# Mutating a nanobody against an ACT domain-containing protein

The target is an ACT domain-containing protein from Cryobacterium arcticum.

Target sequence: MSGAFRDLSVLLADRPGSLAEFGRILGGAGVSLEGGGVFTHEGVAIAHFLVDHAERGRAALEAHGIGPVTISDVVTLRLDQDLPGQLGAFSQTVADAGISIRVQYSDHDHRLVLVVDPDRQAECLRIAAEWDAAREARHA

Starting nanobody, numbered sequentially rather than by an antibody scheme: QVQLVESGGGLVQAGGSLRLSCAASGSISRAIVAGWYRQAPGKQRELVAAIMKYDSKLYADSVKGRFTLSRDNAKNTVYLQMNSLKPEDTAVYYCNVLGDGSYWGQGTQVTVSS

Modelled complex:
Amino acid sequence: MSGAFRDLSVLLADRPGSLAEFGRILGGAGVSLEGGGVFTHEGVAIAHFLVDHAERGRAALEAHGIGPVTISDVVTLRLDQDLPGQLGAFSQTVADAGISIRVQYSDHDHRLVLVVDPDRQAECLRIAAEWDAAREARHA
Amino acid sequence: QVQLVESGGGLVQAGGSLRLSCAASGSISRAIVAGWYRQAPGKQRELVAAIMKYDSKLYADSVKGRFTLSRDNAKNTVYLQMNSLKPEDTAVYYCNVLGDGSYWGQGTQVTVSS
Repeated sequence: MSGAFRDLSVLLADRPGSLAEFGRILGGAGVSLEGGGVFTHEGVAIAHFLVDHAERGRAALEAHGIGPVTISDVVTLRLDQDLPGQLGAFSQTVADAGISIRVQYSDHDHRLVLVVDPDRQAECLRIAAEWDAAREARHA
Repeated sequence: QVQLVESGGGLVQAGGSLRLSCAASGSISRAIVAGWYRQAPGKQRELVAAIMKYDSKLYADSVKGRFTLSRDNAKNTVYLQMNSLKPEDTAVYYCNVLGDGSYWGQGTQVTVSS
């Protein structure tokens, strides 16, 4: 799927207008932002966003001098909104497998989005798939 | 706890070059961000350059094209190559690493004479 959603990450200057410029460049390239956020540390803005067309987004940003850009595969899953503690319960399952969650946010469709180290991606996908299957069974 | 030690500072004439090193006592391969900052007398500490885990980089506008940030994970070291140095680059340069906490080095003096 050429429109598969992935995490796009980059450092931005922590100053007024940096995020607006980031968004304008991606919008001009036809890249949709479907979740994510920005966190600051000591004058640096660390940006992570779920995007369609991540390679197009990277090319557009880098052509405007923003980057290098990193693209990461994600793991997504749904939490049961009727049950409190779901993030904690899922995250504990990931922790029990010895997998560190590097980035976590929600997308615009109520999915939990995770970035893990690439060598743990396949295992984390299996954990998320089992979680989703159990959730679907509860609602069936 | 991570201990950071900067080195490579000194006195250099304008147009010259220096290479700063920031050696960490522990692994930096999993650090979220590592960076170099500088503080001139009477000024606030400012970002010079930063690097993410997967080598995304940010440079202050004043140093773009002249400074190059890199890292060597095997040596747990972050480098700042400073070329075409100017008197306004004179400052104490500090390394910061964000991992399981935020850690600073003690600083290394860079003095650029005109």

Every structure and binding outcome here is a computed prediction, not a measurement.

## 1. Tyr54 to His, Ser56 to Val, Leu58 to Met

This variant is predicted to bind far worse, so the starting nanobody remains the current lead. In its CDR2 loop, Tyr54 and Ser56 hydrogen-bond to target Thr70, while Leu58 rests against target Leu11, Leu12, Ala13 and Val44. Valine lacks serine's hydrogen-bonding hydroxyl, which may contribute, but the variant has no reliable modelled position in which to check.

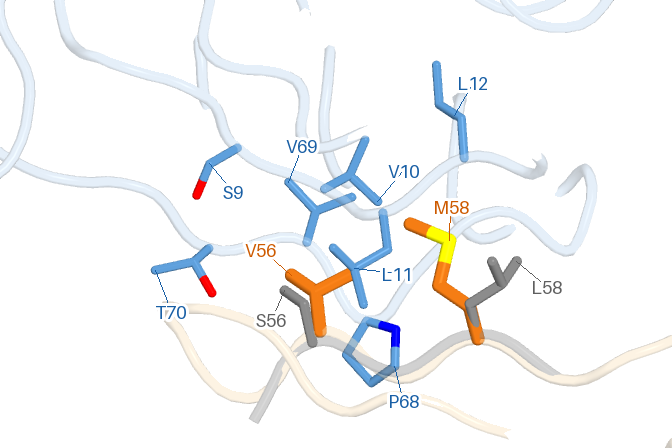
Leu58 to Met and Ser56 to Val, overlaid on the earlier pose near target Leu11 and Thr70, with old side chains gray, new ones orange and target residues blue. These views use one predicted model apiece and draw its polar contacts as dashes; a bond that most other predictions lack is treated as absent in the text.

## 2. Met52 to Leu, Lys57 to Arg

Compared with the current lead, this design has weaker predicted binding and is dropped. Binder Met52 lies against target Leu11, whereas Lys57 only grazes the target. Branched leucine may fit less well than flexible methionine, though the new complex is too uncertain to say.

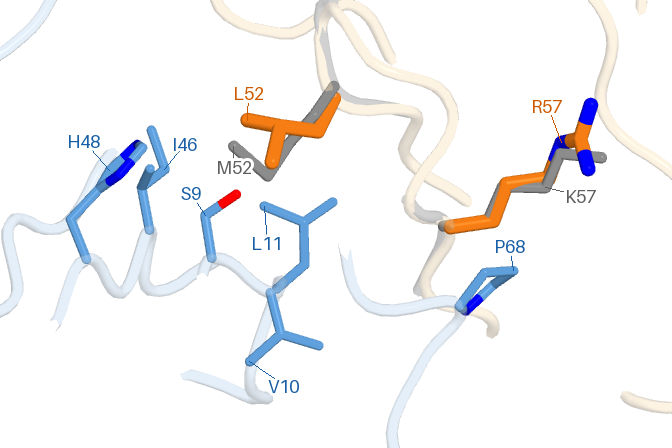
Met52 to Leu and Lys57 to Arg, near target Leu11, His48 and Pro68.

## 3. Arg30 to Asn, Lys53 to Arg

Swapped into the current lead, these mutations boost predicted binding, and both are kept. Binder Arg30 and Lys53 each form a salt bridge with target Asp117, but also put positive charge beside target Arg102.

Both bridges disappear in the variant. Neutral Asn30 instead hydrogen-bonds to target Arg102, and Arg53 rests against that residue despite their like charges. Less repulsion and closer packing plausibly outweigh the lost bridges.

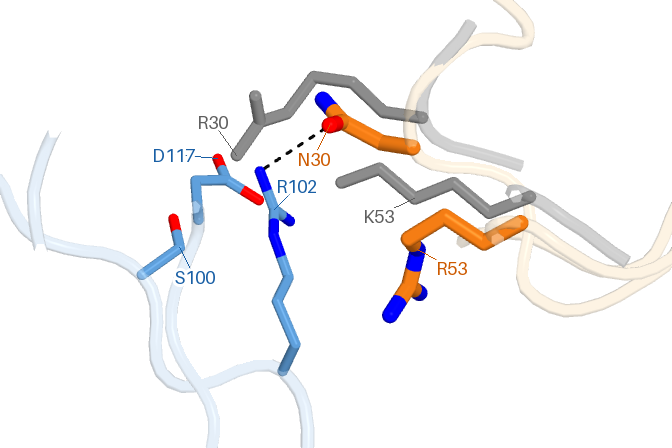
Arg30 to Asn and Lys53 to Arg, with target Ser100, Arg102 and Asp117.

## 4. Val33 to Lys, Tyr54 to Trp, Ser56 to Ala

Following these mutations, the modelled complex is far less stable, and none is kept. Binder Val33 sits against target His41 and Ile46, where a long, charged lysine may be hard to accommodate. Tryptophan also adds bulk near target Thr70. Without a dependable structure, either could be responsible.

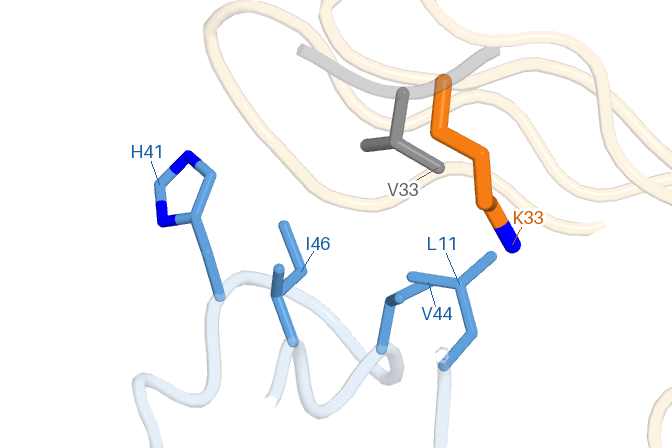
Val33 to Lys, near target His41, Val44 and Ile46.

## 5. Leu58 to Gln, Ser102 to Asp

Introduce this pair and you get a steep decline in predicted binding, so the current lead stands. Binder Leu58 covers a hydrophobic patch of target Leu11, Leu12 and Val44, while binder Ser102 merely brushes target His41. Polar glutamine on that patch is the likelier culprit, although the variant cannot be placed with confidence.

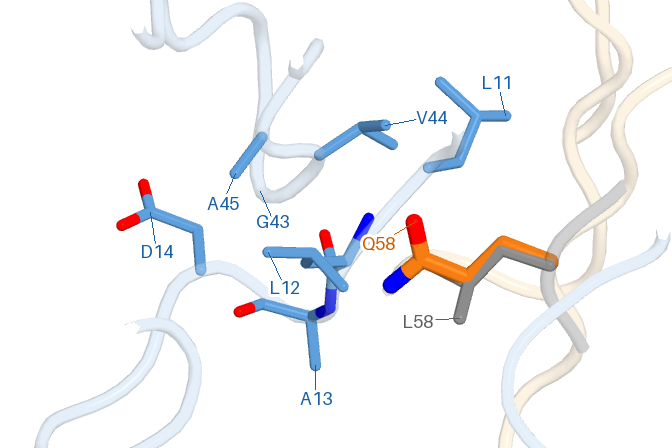
Leu58 to Gln, overlaid on the earlier pose beside target Leu11, Leu12 and Val44.

## 6. Arg53 to Glu, Leu58 to Gln, Leu98 to Ile

These mutations make predicted binding much weaker and are discarded. Glutamate might seem a natural partner for target Arg102, but glutamine again replaces the leucine on the hydrophobic patch, and isoleucine reshapes a side chain that touches target His41. No trustworthy arrangement emerges to separate these effects.

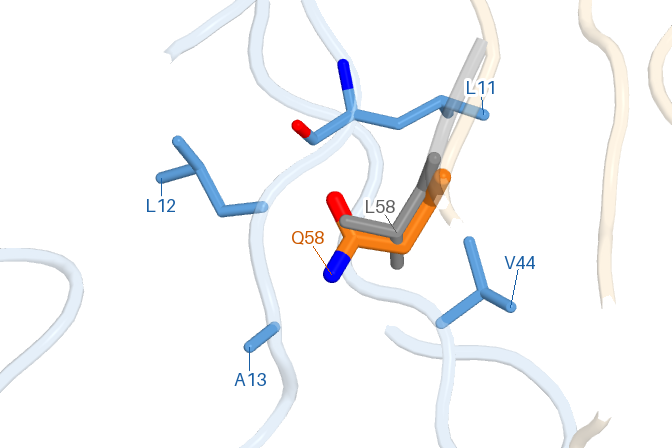
Leu58 to Gln, with target Leu11, Leu12, Ala13 and Val44.

## 7. Asn30 to Phe, Leu58 to Ser, Leu98 to Met

This variant is expected to bind worse and is set aside. The nanobody settles in a different orientation. Phe30 has no consistent partner, whereas Asn30 hydrogen-bonds to target Arg102. Ser58 meets target Pro68 instead of the hydrophobic patch, and Met98 leaves target His41. Changing three contact points at once may let the binder slip.

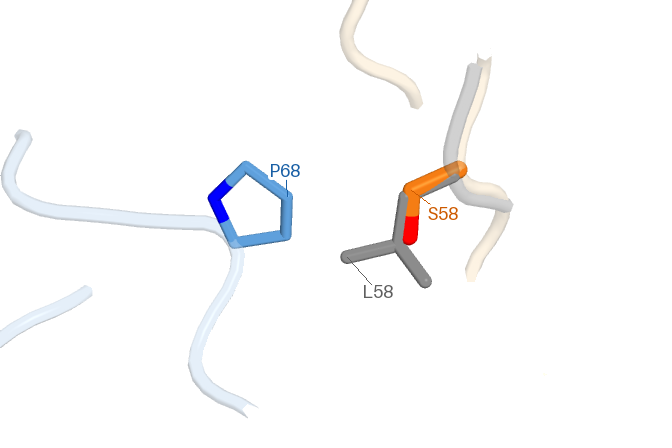
Leu58 to Ser near target Pro68, with the old binder overlaid on the new pose.

## 8. Ile51 to Met, Arg53 to Glu, Asn96 to His

Judged against the current lead, this design has poorer computed binding and is not kept. Binder Glu53 escapes the repulsion from target Arg102 but ends up near negatively charged target Asp117, apparently trading one charge conflict for another. His96 retains the hydrogen bond to target His41, and Met51 stays peripheral. Elsewhere, binder Met52 and Leu58 gain some packing, while Val33 loses contact with target His41.

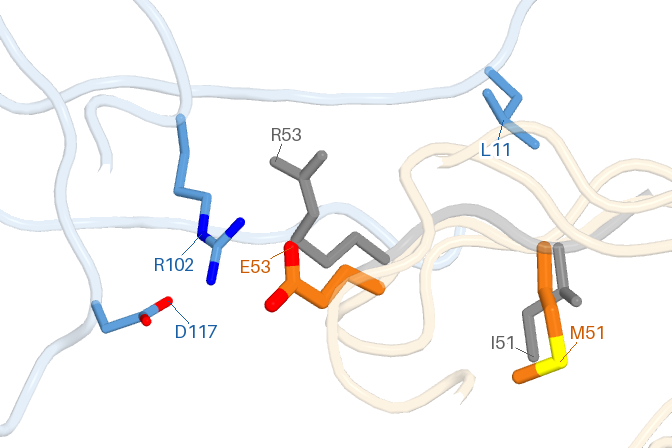
Arg53 to Glu and Ile51 to Met, with target Leu11, Arg102 and Asp117.

## 9. Tyr54 to Phe, Asp55 to Gly, Ser56 to Ala

Placed in the current lead, these mutations improve predicted binding, and all three carry forward. Where binder Tyr54 leans on target Thr70, Phe54 also reaches target His48, Arg102 and Val115. Ala56 gives up serine's side-chain hydrogen bonds but bonds to target Thr70 through its backbone. Binder Lys57 gains a backbone-to-backbone hydrogen bond with target Pro68, and Lys64 bonds to the backbone of target Gly65.

Gly55 hardly meets the target, but its flexibility may help the loop settle. The credit belongs to the set.

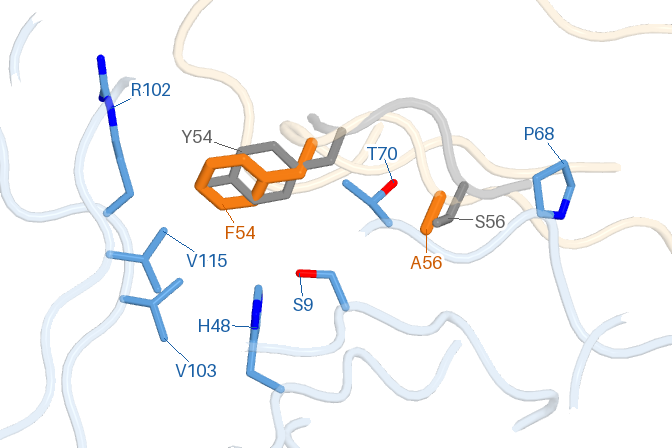
Tyr54 to Phe and Ser56 to Ala, near target His48, Pro68, Thr70 and Val115.

## 10. Val33 to Ile, Phe54 to Tyr, Leu98 to Trp

With these mutations, the complex is predicted to be far less stable, and the current lead stays. Each enlarges an interface side chain: binder Val33 and Leu98 both touch target His41, and Phe54 lies against target His48 and its neighbors. Crowding is a reasonable guess, with no reliable structure to confirm it.

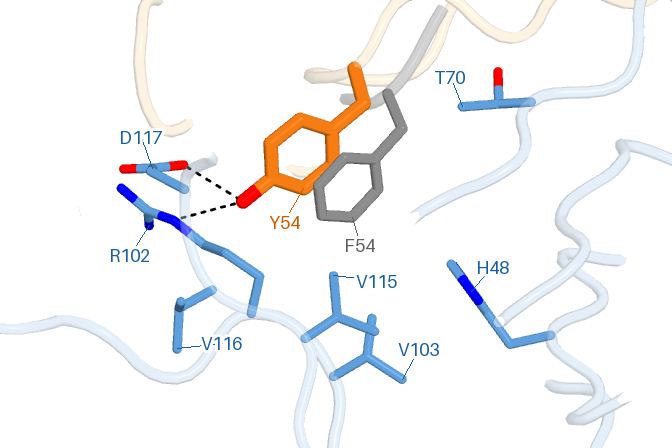
Phe54 to Tyr, among target His48, Thr70, Arg102 and Val115.

## 11. Phe54 to Ile, Ala56 to Tyr

Make these two mutations and the result is a large drop in predicted binding, so neither is kept. The backbone of binder Ala56 is within hydrogen-bonding reach of target Thr70, perhaps leaving little room for tyrosine. Isoleucine also removes the ring at position 54. Where this variant would sit is unresolved.

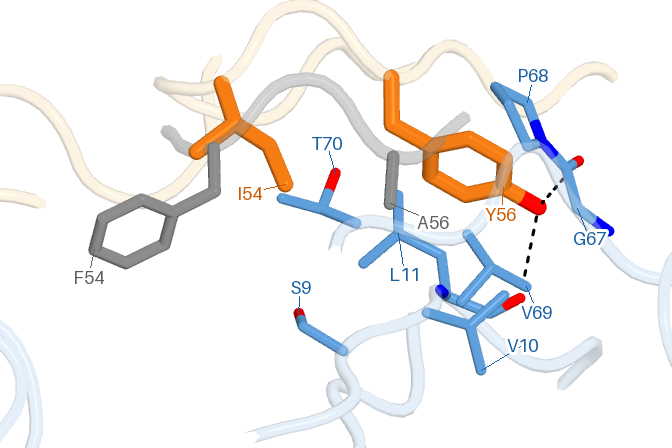
Phe54 to Ile and Ala56 to Tyr, near target Ser9, Pro68 and Thr70.

## 12. Phe54 to Tyr, Ala56 to Val, Leu58 to Val

This combination makes computed binding far weaker and is dropped. The model offers no convincing placement, but valine could be too bulky at position 56, beside target Thr70, and too short at 58 to cover target Leu11, Leu12 and Val44.

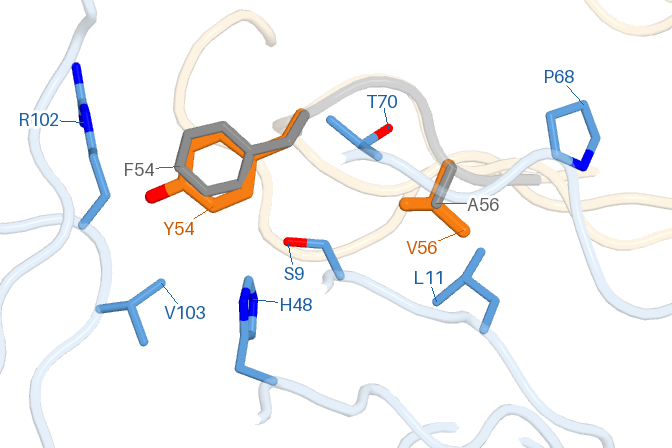
Phe54 to Tyr and Ala56 to Val, overlaid on the earlier pose near target His48 and Thr70.

## 13. Ala56 to Asp, Lys57 to Ile

The variant is predicted to bind much worse, leaving the current lead unchanged. Binder Ala56 and Lys57 make backbone hydrogen bonds to target Thr70 and Pro68, respectively. A charged aspartate and a branched isoleucine might disturb this close approach, though the new contacts cannot be established.

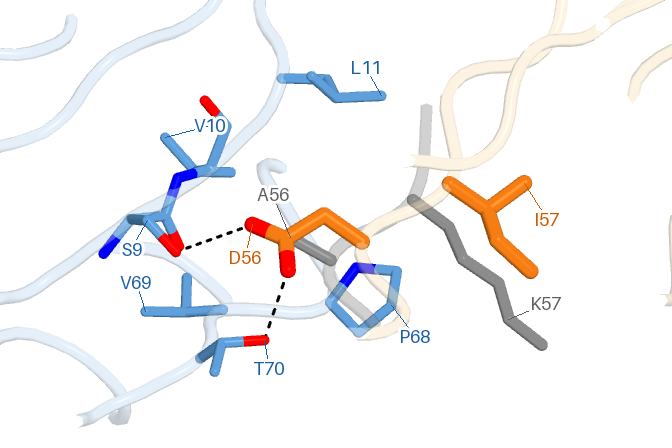
Ala56 to Asp and Lys57 to Ile, beside target Ser9, Pro68 and Thr70.

## 14. Met52 to Glu, Phe54 to Gly

Set against the current lead, this design has better predicted binding and takes its place. Binder Met52 rests on target Ser9, Leu11 and His48. Glu52 keeps the Leu11 contact and hydrogen-bonds to the other two, which seems a better match for this partly polar spot.

Gly54 surrenders phenylalanine's broad packing and only skims target Thr70. The ring is therefore dispensable alongside Glu52, but whether glycine helps or is merely tolerated is unknown.

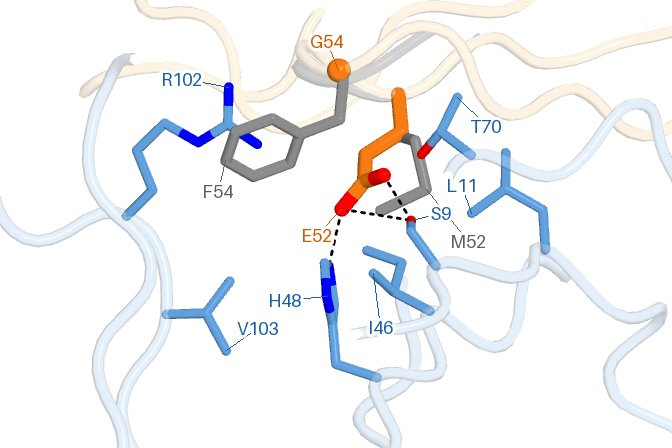
Met52 to Glu and Phe54 to Gly, with target Ser9, Leu11, His48 and Thr70.

## 15. Ile32 to Leu, Ala56 to Met

Added to the current lead, these mutations impair predicted binding and are not kept. Binder Leu32 makes firmer contact with target Ile46, and Met56 extends beyond target Ser9 to Val10, Leu11 and Thr70. However, binder Glu52 loses its hydrogen bonds to target Ser9 and His48, and Ala50 parts from target Val44. The extra packing seems to cost more than it gains.

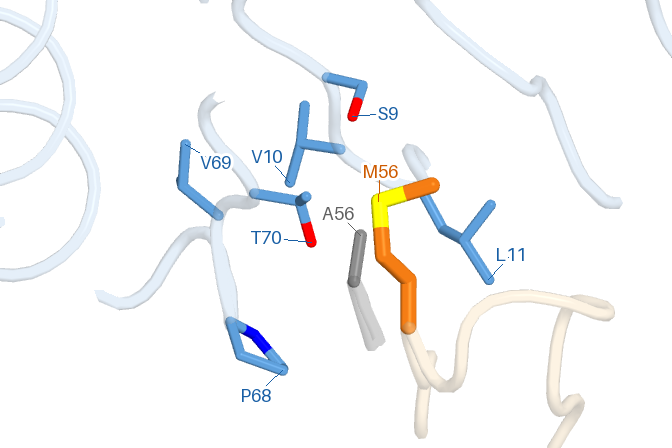
Ala56 to Met, near target Ser9, Val10, Leu11 and Thr70.

## What the predictions favor

Design 14 is the best overall, with a confidently modelled interface and far better predicted binding than the start. It carries Arg30 to Asn, Met52 to Glu, Lys53 to Arg, Tyr54 to Gly, Asp55 to Gly and Ser56 to Ala.

Final sequence: QVQLVESGGGLVQAGGSLRLSCAASGSISNAIVAGWYRQAPGKQRELVAAIERGGAKLYADSVKGRFTLSRDNAKNTVYLQMNSLKPEDTAVYYCNVLGDGSYWGQGTQVTVSS

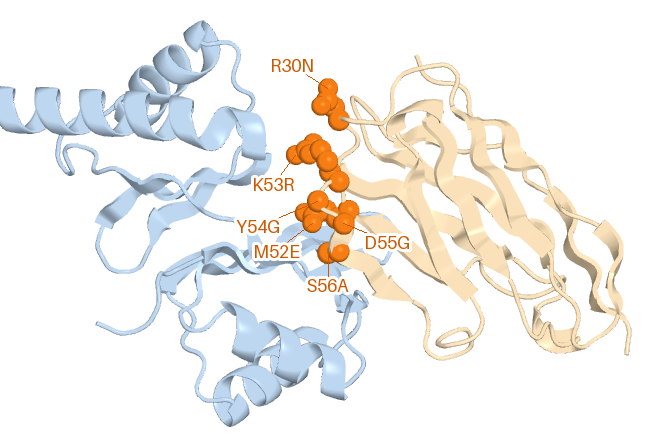
The whole final complex, with the target pale blue, the binder pale orange and side chains that differ from the start as orange spheres.

No mutation appears alone, so preferences at single positions are inferences. In CDR2, the predictions favor glutamate at 52 to hydrogen-bond with target Ser9 and His48, and leucine at 58 to cover target Leu11, Leu12 and Val44. Between them they favor a compact Gly54, Gly55 and Ala56, with the backbone of Lys57 bonded to target Pro68. Near target Arg102, neutral Asn30 paired with Arg53 fares better than the original two positive residues.

Unchanged binder residues carry much of the rest. Aliphatic Val33 and Leu98 and hydrogen-bonding Asn96 surround target His41. Tyr37, Arg45 and Trp104 hold target Glu42 through a hydrogen bond, a salt bridge and packing, while Leu47 and Ala50 meet target Val44.

The predictions argue against replacing binder Leu58, putting anything larger than serine at 56, placing a negative charge at 53, or enlarging Val33 and Leu98. They favor a close fit that preserves the hydrogen bonds of Glu52 over bulk that simply touches more of the target.